# A minibinder on the sheet of a nuclear transport factor 2 family protein

A methionine projects from a β-strand of the target, a nuclear transport factor 2 family protein from Rhodobacterales, offering a flexible nonpolar side chain beside backbone groups that can pair with another strand. An 86-residue minibinder was modelled against this site. All structures described here were predicted, and every binding outcome was computed from them rather than measured.

Target sequence: MATYQAILMHGGREAEATREFDGPDDLMAGSPAAVMRTYMEWVDAHAGVGHVDYELNAAMKSKDGRVVTTLGSLIFHGNDHQPFVCMISKG

Starting binder: MEKEKIEEIANLLKELVEEAKNNPKVEFEPAGISDEQYLYLARILLAGQLYSAKKRGIEKNGVKDLIKFLKGQIKFLKELKRRALQ

In the starting model, that methionine, Met60, lay against binder Leu16, Ala20 and Phe28. The binder's short strand paired with target Ala59 and Lys61, while its second and third helices covered the neighbouring sheet and loops. Each mutant was made from the best design so far and compared with it.

## The paired strand and its flanks

The Glu27Ala and Leu77Lys mutant was predicted to engage the target far less strongly than the starting design. Binder Glu27 had rested on target Pro32 and held target Lys61 through a backbone hydrogen bond and a salt bridge. Binder Leu77, in the third helix, had no lasting target contact. Alanine cannot form the salt bridge, and lysine may have disturbed the binder's own packing, but the mutant could not be placed reliably and neither cause was isolated. Both edits were dropped.

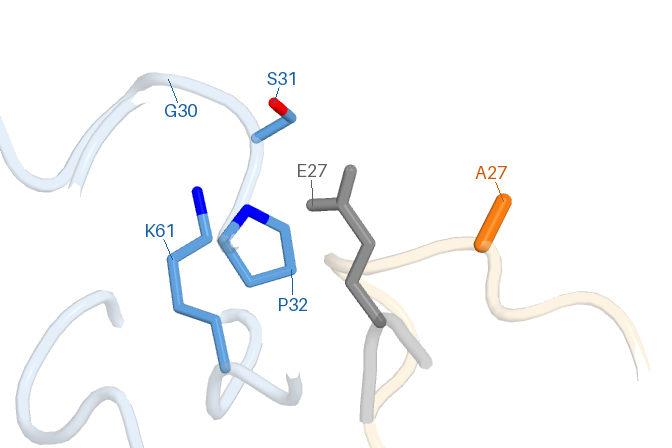
Glu27Ala laid onto the earlier pose near target Pro32 and Lys61, with the old side chain gray, the new one orange and target residues blue. Dashes in these pictures mark polar contacts in a single prediction; the text counts only contacts that most of the models share.

With Gly32Val and Gln49Trp, binding was expected to decrease sharply. Gly32, in the binder loop after the strand, had made a backbone hydrogen bond with target Leu56, and Gln49, in the second helix, had bonded to the backbone of target His10. No dependable complex emerged. Valine may have restricted the loop, or tryptophan may have crowded the target. The starting design was retained.

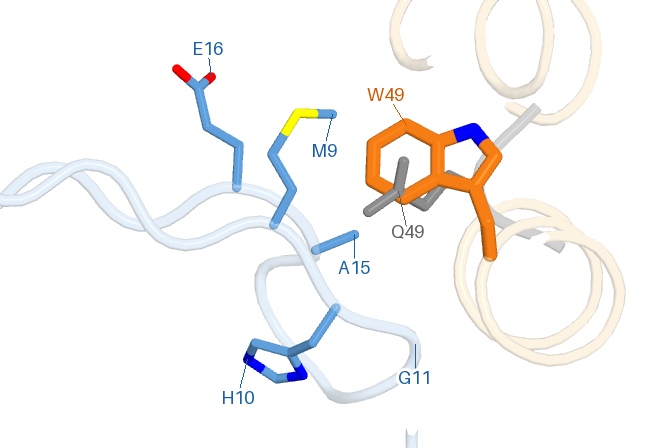
Gln49Trp beside target Met9, His10, Gly11 and Glu16.

Making Asp35Tyr and Tyr38Thr left predicted binding essentially untouched. In the binder's second helix, Asp35 had hydrogen-bonded to target Asn57, while Tyr38 had lain against target Asn57, Leu71 and Gly72 and bonded to the Phe84 backbone. Neither replacement kept a steady contact, and binder Gln49 also lost its bond to target His10. These interactions apparently contributed little net stability, perhaps because water satisfies such polar groups about as well. The edits were not kept.

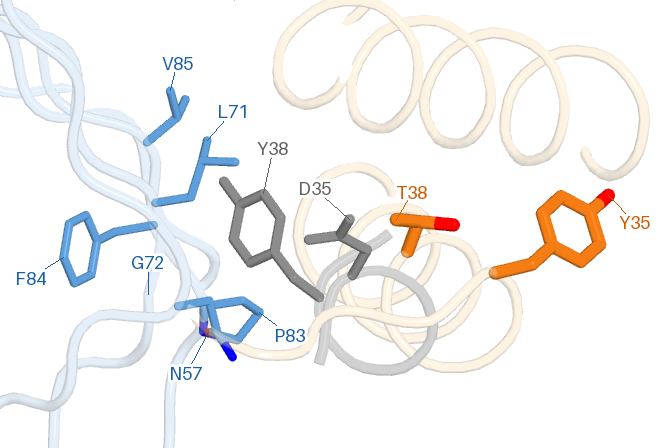
Asp35Tyr and Tyr38Thr near target Asn57, Leu71, Gly72 and Phe84.

The Val26Tyr and Ser34Tyr mutant was computed to bind much more weakly than the best design so far. Val26, on the binder strand, had only grazed target Met60, Lys61 and Lys63, and the backbone of binder loop residue Ser34 had bonded to target Asn57. Bulky rings at either end of this segment may have obstructed strand pairing, although the modelled arrangement was too uncertain to show it. Both edits were discarded.

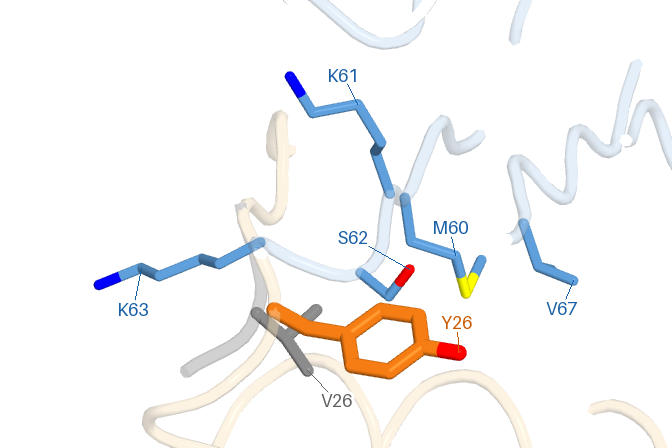
Val26Tyr beside target Met60, Lys61 and Lys63.

## The helices and the target's glycine-containing loop

Once Ala20Gly and Ser52Arg were introduced, binding was expected to increase. Glycine in the binder's first helix gave up most of alanine's contact with target Met60. In the second helix, where Ser52 had made no steady contact, arginine lay against target His10 and hydrogen-bonded to the backbone of His10 and Gly12. Binder Phe69 also gained contact with target Ile7, while binder Gln49 lost its bond to His10. Arginine's long reach and hydrogen-bond donors suit a loop's carbonyl groups and plausibly explain the gain, though the edit was not tested alone. Both edits were carried forward.

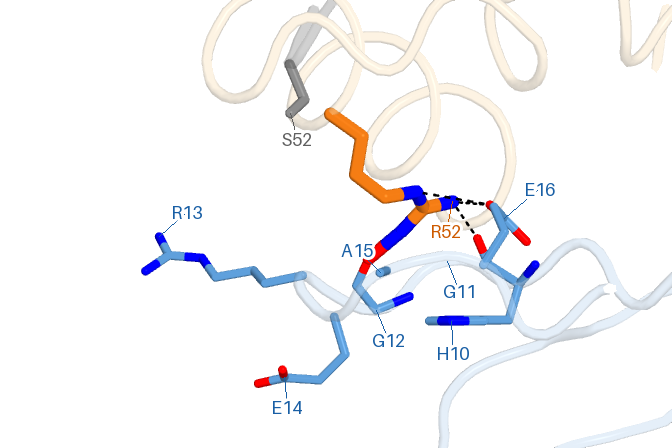
Ser52Arg beside the target segment from His10 to Glu16.

Asn61His and Asp65Gly, both in the binder's third helix, left modelled binding about the same. Position 61 had no stable target contact with either side chain, and position 65 still just brushed target Met9. Binder Gln49 regained its bond to the target His10 backbone without evident benefit. Neither edit was retained.

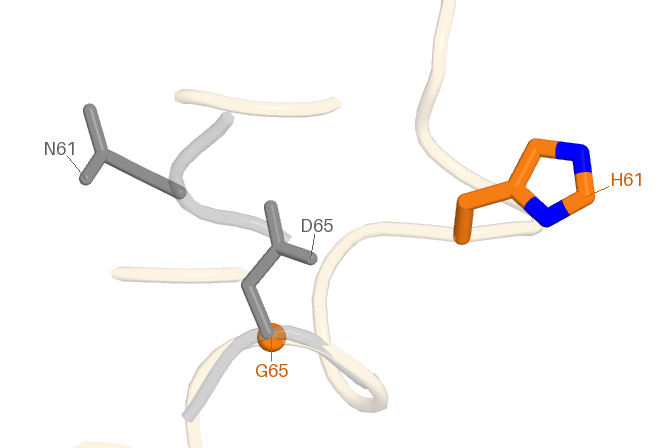
Asn61His and Asp65Gly, with the old binder laid onto the new pose and no target residue near enough to draw.

The Leu41Met and Asp65Pro mutant was predicted to engage the target more strongly than the best design so far. Methionine in the binder's second helix touched target Leu71 and Pro83, as leucine had, and proline remained at the fringe of target Met9. New contacts appeared elsewhere, between binder Val17 and target Leu71 and between binder Tyr40 and target Pro83. Flexible methionine may have let the helices settle onto this nonpolar patch, or proline may have adjusted the third helix. Both edits were kept.

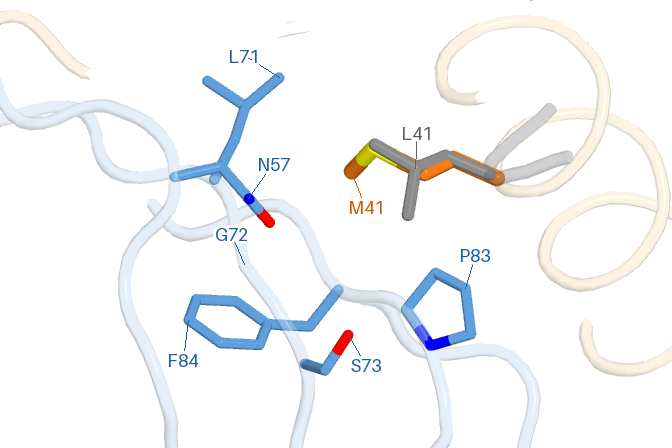
Leu41Met near target Asn57, Leu71 and Pro83.

## The strand and its bordering loops

With Lys25Ala and Pro30Lys, which flank the binder strand, binding was expected to increase. Alanine preserved the backbone hydrogen bond with target Lys63 while removing a positive charge near it. Binder Pro30 had scarcely reached target Asn57, whereas lysine lay along both Leu56 and Asn57. Binder Arg83 also no longer sat close to the like-charged target Arg66. Reduced repulsion or a less constrained loop could account for the gain, but the edits were not separated. Both were carried forward.

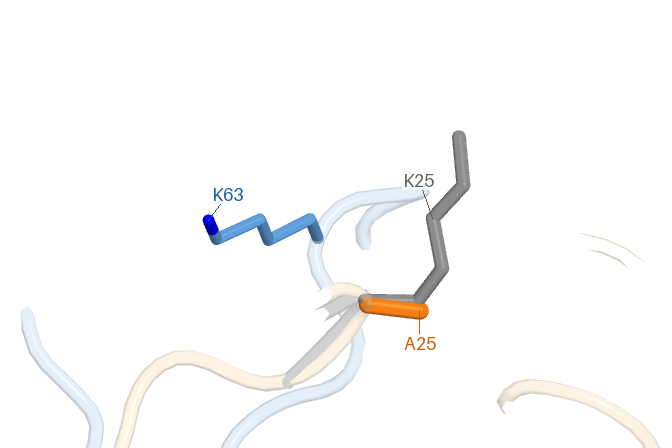
Lys25Ala beside target Lys63.

Making Ala25Trp and Leu70Ile compromised predicted binding. Binder position 25 kept its backbone bond with target Lys63, and position 70, in the third helix, still touched target Val85. The binder shifted, however. It gained contacts around target Leu56 and Asn57, but its Leu16, Ile33 and Met41 came away from target Thr69, Asn57 and Leu71, respectively. The larger ring or the β-branched side chain may have altered how the helices sat. The edits were dropped.

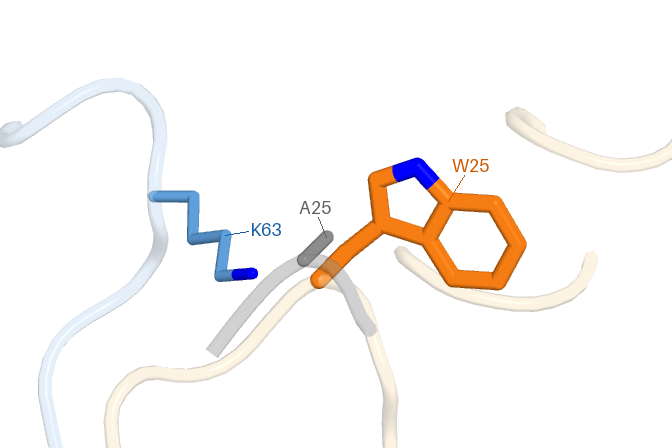
Ala25Trp beside target Lys63.

The Glu27Asp and Val63Gly mutant was computed to engage the target far less strongly, and it found no reliable binding position. Aspartate keeps the charge of binder Glu27 but has less reach toward target Lys61 and Pro32. Binder Val63 had no steady target contact, yet glycine there could destabilize the third helix. Either effect was possible, and neither edit was kept.

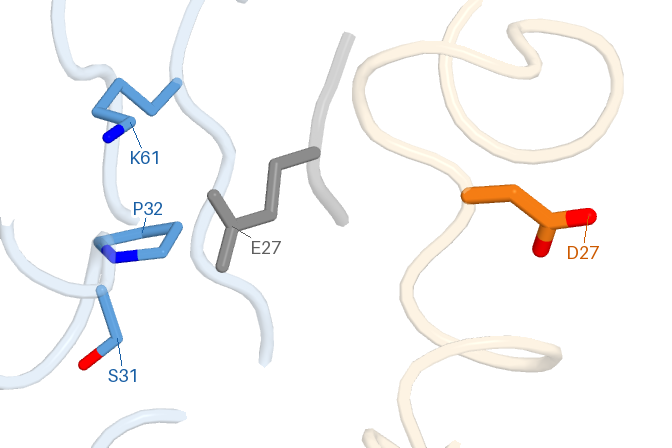
Glu27Asp laid onto the earlier pose near target Ser31, Pro32 and Lys61.

## The face of the sheet

Once Tyr51Glu and Gln73Leu were introduced, binding was expected to stay level. In the binder's second helix, glutamate lost tyrosine's contact with target Arg13 and formed no lasting salt bridge in its place. In the third helix, leucine gave up glutamine's hydrogen bond to target Thr69 but stayed against Met87, and binder Leu77 gained contact with target Met60. The lost interactions were evidently minor or offset. The best design so far was unchanged.

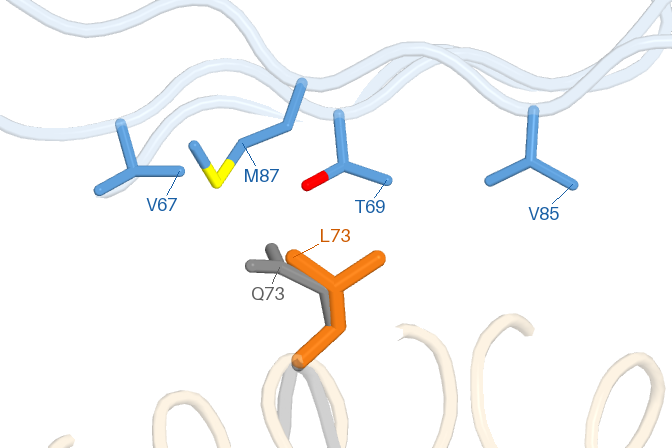
Gln73Leu among target Val67, Thr69, Val85 and Met87.

Gln37Asn and Ile44Gln, both in the binder's second helix, weakened modelled binding. Gln37 had only skimmed target Asn57, but Ile44 had rested on target Gly11 and Pro83, and neither replacement held a contact. The binder shifted, gaining loop contacts with target Leu56 and Asn57 while its Met41 left target Leu71 and Pro83 and its Leu16 left target Thr69. A polar amide on a nonpolar patch seems the likelier cause, though this was not isolated. Both edits were discarded.

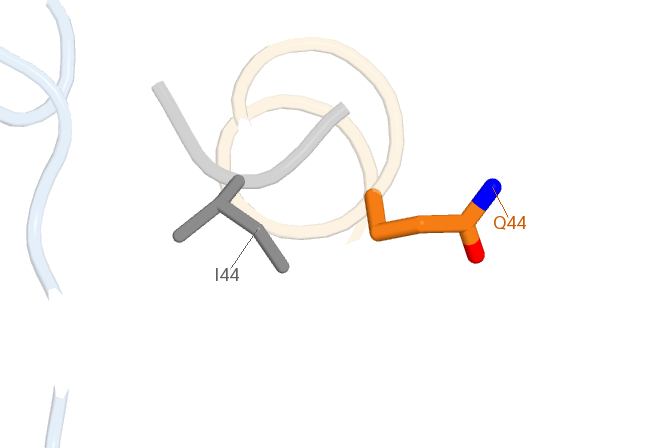
Ile44Gln, with the old binder laid onto the new pose and no target residue near enough to draw.

The Lys30Asn and Gln73Val mutant was predicted to bind about as strongly as the best design so far. Asparagine in the binder loop lost lysine's packing and only grazed target Asn57 and Ala58. Valine touched target Thr69, replacing glutamine's hydrogen bond there and its contact with target Met87. Binder Arg83 also returned to the vicinity of target Arg66. This suggested that neither the lysine's packing nor the separation of the arginines was decisive, and again that position 73 needed no hydrogen bond. The edits were not adopted.

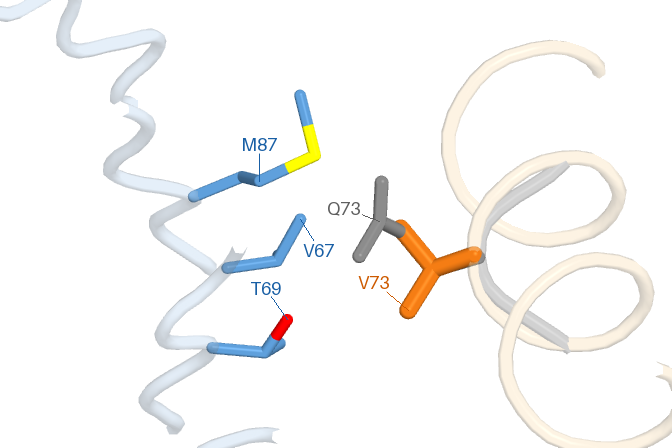
Gln73Val near target Val67, Thr69 and Met87.

With Leu16Asp and Lys30Arg, binding was expected to fall steeply. Leu16, in the binder's first helix, had rested on target Thr69, and binder Lys30 on target Leu56 and Asn57. The mutant gave no trustworthy complex. Because arginine resembles lysine and position 30 had tolerated asparagine, a charge on the first helix's packing face is the more plausible cause. Neither edit was kept.

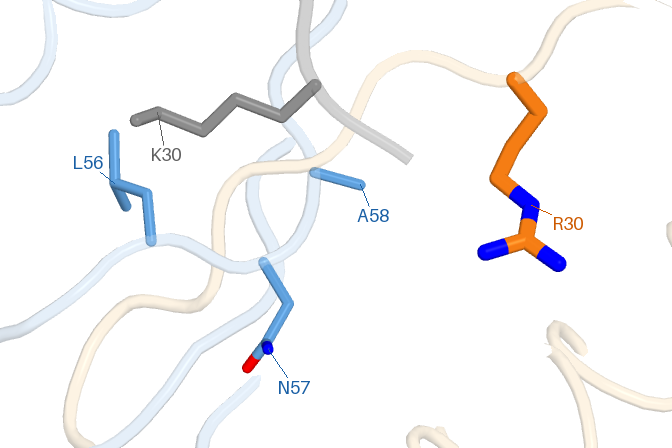
Lys30Arg laid onto the earlier pose near target Leu56, Asn57 and Ala58.

Making Phe69Leu and Phe76Glu in the binder's third helix compromised predicted binding. Leucine still reached target Ile7, Met9 and Met87, but not Val85. Glutamate formed a salt bridge with target Arg66 in place of the ring's packing on Ser62, Arg66 and Val67. The binder shifted, gaining loop contacts with target Glu55, Leu56 and Asn57 while its Leu16 and Met41 lost their packing. The new charge pair apparently could not repay the loss of aromatic surface, and the edits were dropped.

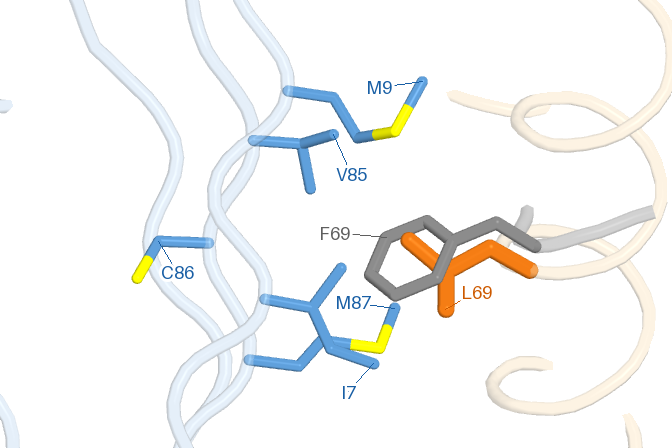
Phe69Leu among target Ile7, Met9, Val85 and Met87.

## The polar margins

The Glu27Asp and Arg52Glu mutant was computed to engage the target far less strongly and could not be positioned with confidence. In the best design so far, binder Arg52 bonded to the backbone of target His10 and Gly12 and also formed a salt bridge with target Glu16. Glutamate cannot donate those hydrogen bonds and would probably repel Glu16. Shortening binder Glu27 may also have strained its link to target Lys61. Both edits were rejected.

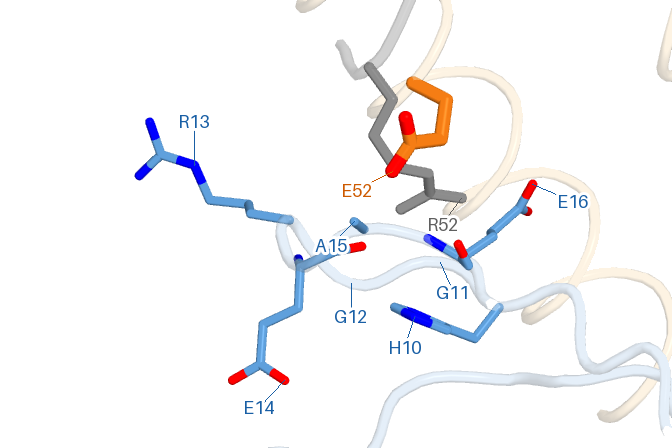
Arg52Glu laid onto the earlier pose near target His10, Gly12 and Glu16.

Once Val26Gln and Glu29His were placed in the binder strand, binding was expected to decrease greatly. Val26 had by then settled against target Met60. Binder Glu29 had touched target Pro32, hydrogen-bonded to the Ala33 backbone and paired with Ala59. No reliable arrangement remained to inspect, but glutamine is a polar partner for methionine, and histidine may poorly replace a carboxylate at the start of a target helix. Neither edit was kept.

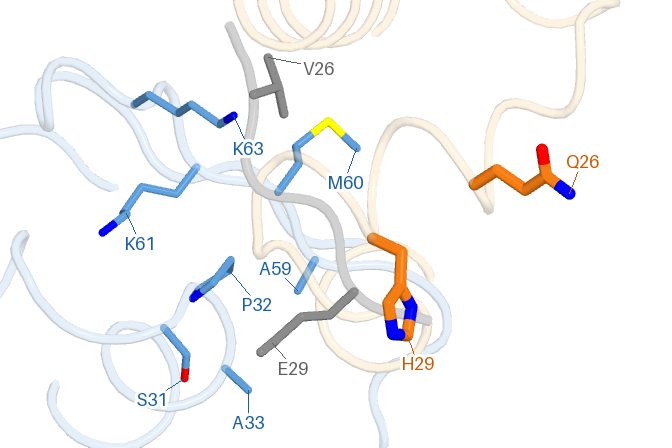
Val26Gln and Glu29His laid onto the earlier pose near target Pro32, Ala33, Ala59 and Met60.

## The whole interface

The best design overall carried Ala20Gly, Lys25Ala, Pro30Lys, Leu41Met, Ser52Arg and Asp65Pro. It was predicted to bind far better than the starting design, and its interface was modelled with confidence.

Final binder: MEKEKIEEIANLLKELVEEGKNNPAVEFEKAGISDEQYLYMARILLAGQLYRAKKRGIEKNGVKPLIKFLKGQIKFLKELKRRALQ

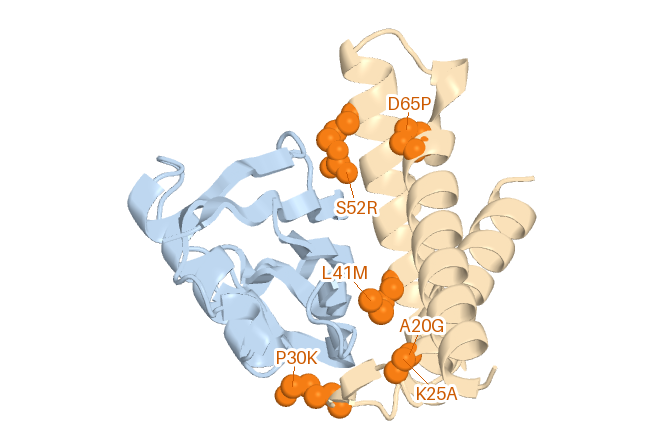
The final complex, with the target pale blue, the binder pale orange and side chains that differ from the start as orange spheres.

The predictions favored a binder strand paired with target Ala59 and Lys61, carrying glutamates at positions 27 and 29 and nonpolar Val26 and Phe28 against target Met60. Across the sheet, they favored hydrophobic binder side chains: Leu16 on target Thr69, Met41 and Ile44 around target Pro83, Phe69 among target Ile7, Met9, Val85 and Met87, and Phe76 beside target Val67. At binder position 52, they favored a long, positive hydrogen-bond donor facing target His10, Gly12 and Glu16.

Binder positions 30, 35, 38, 51 and 73 tolerated some change. The predictions disfavored shortening Glu27, adding bulk at positions 25, 26, 32, 34 or 49, putting polar or charged groups on the hydrophobic contacts, and reversing the charge at position 52. Because edits always came in pairs, each preference at a single position remains an inference.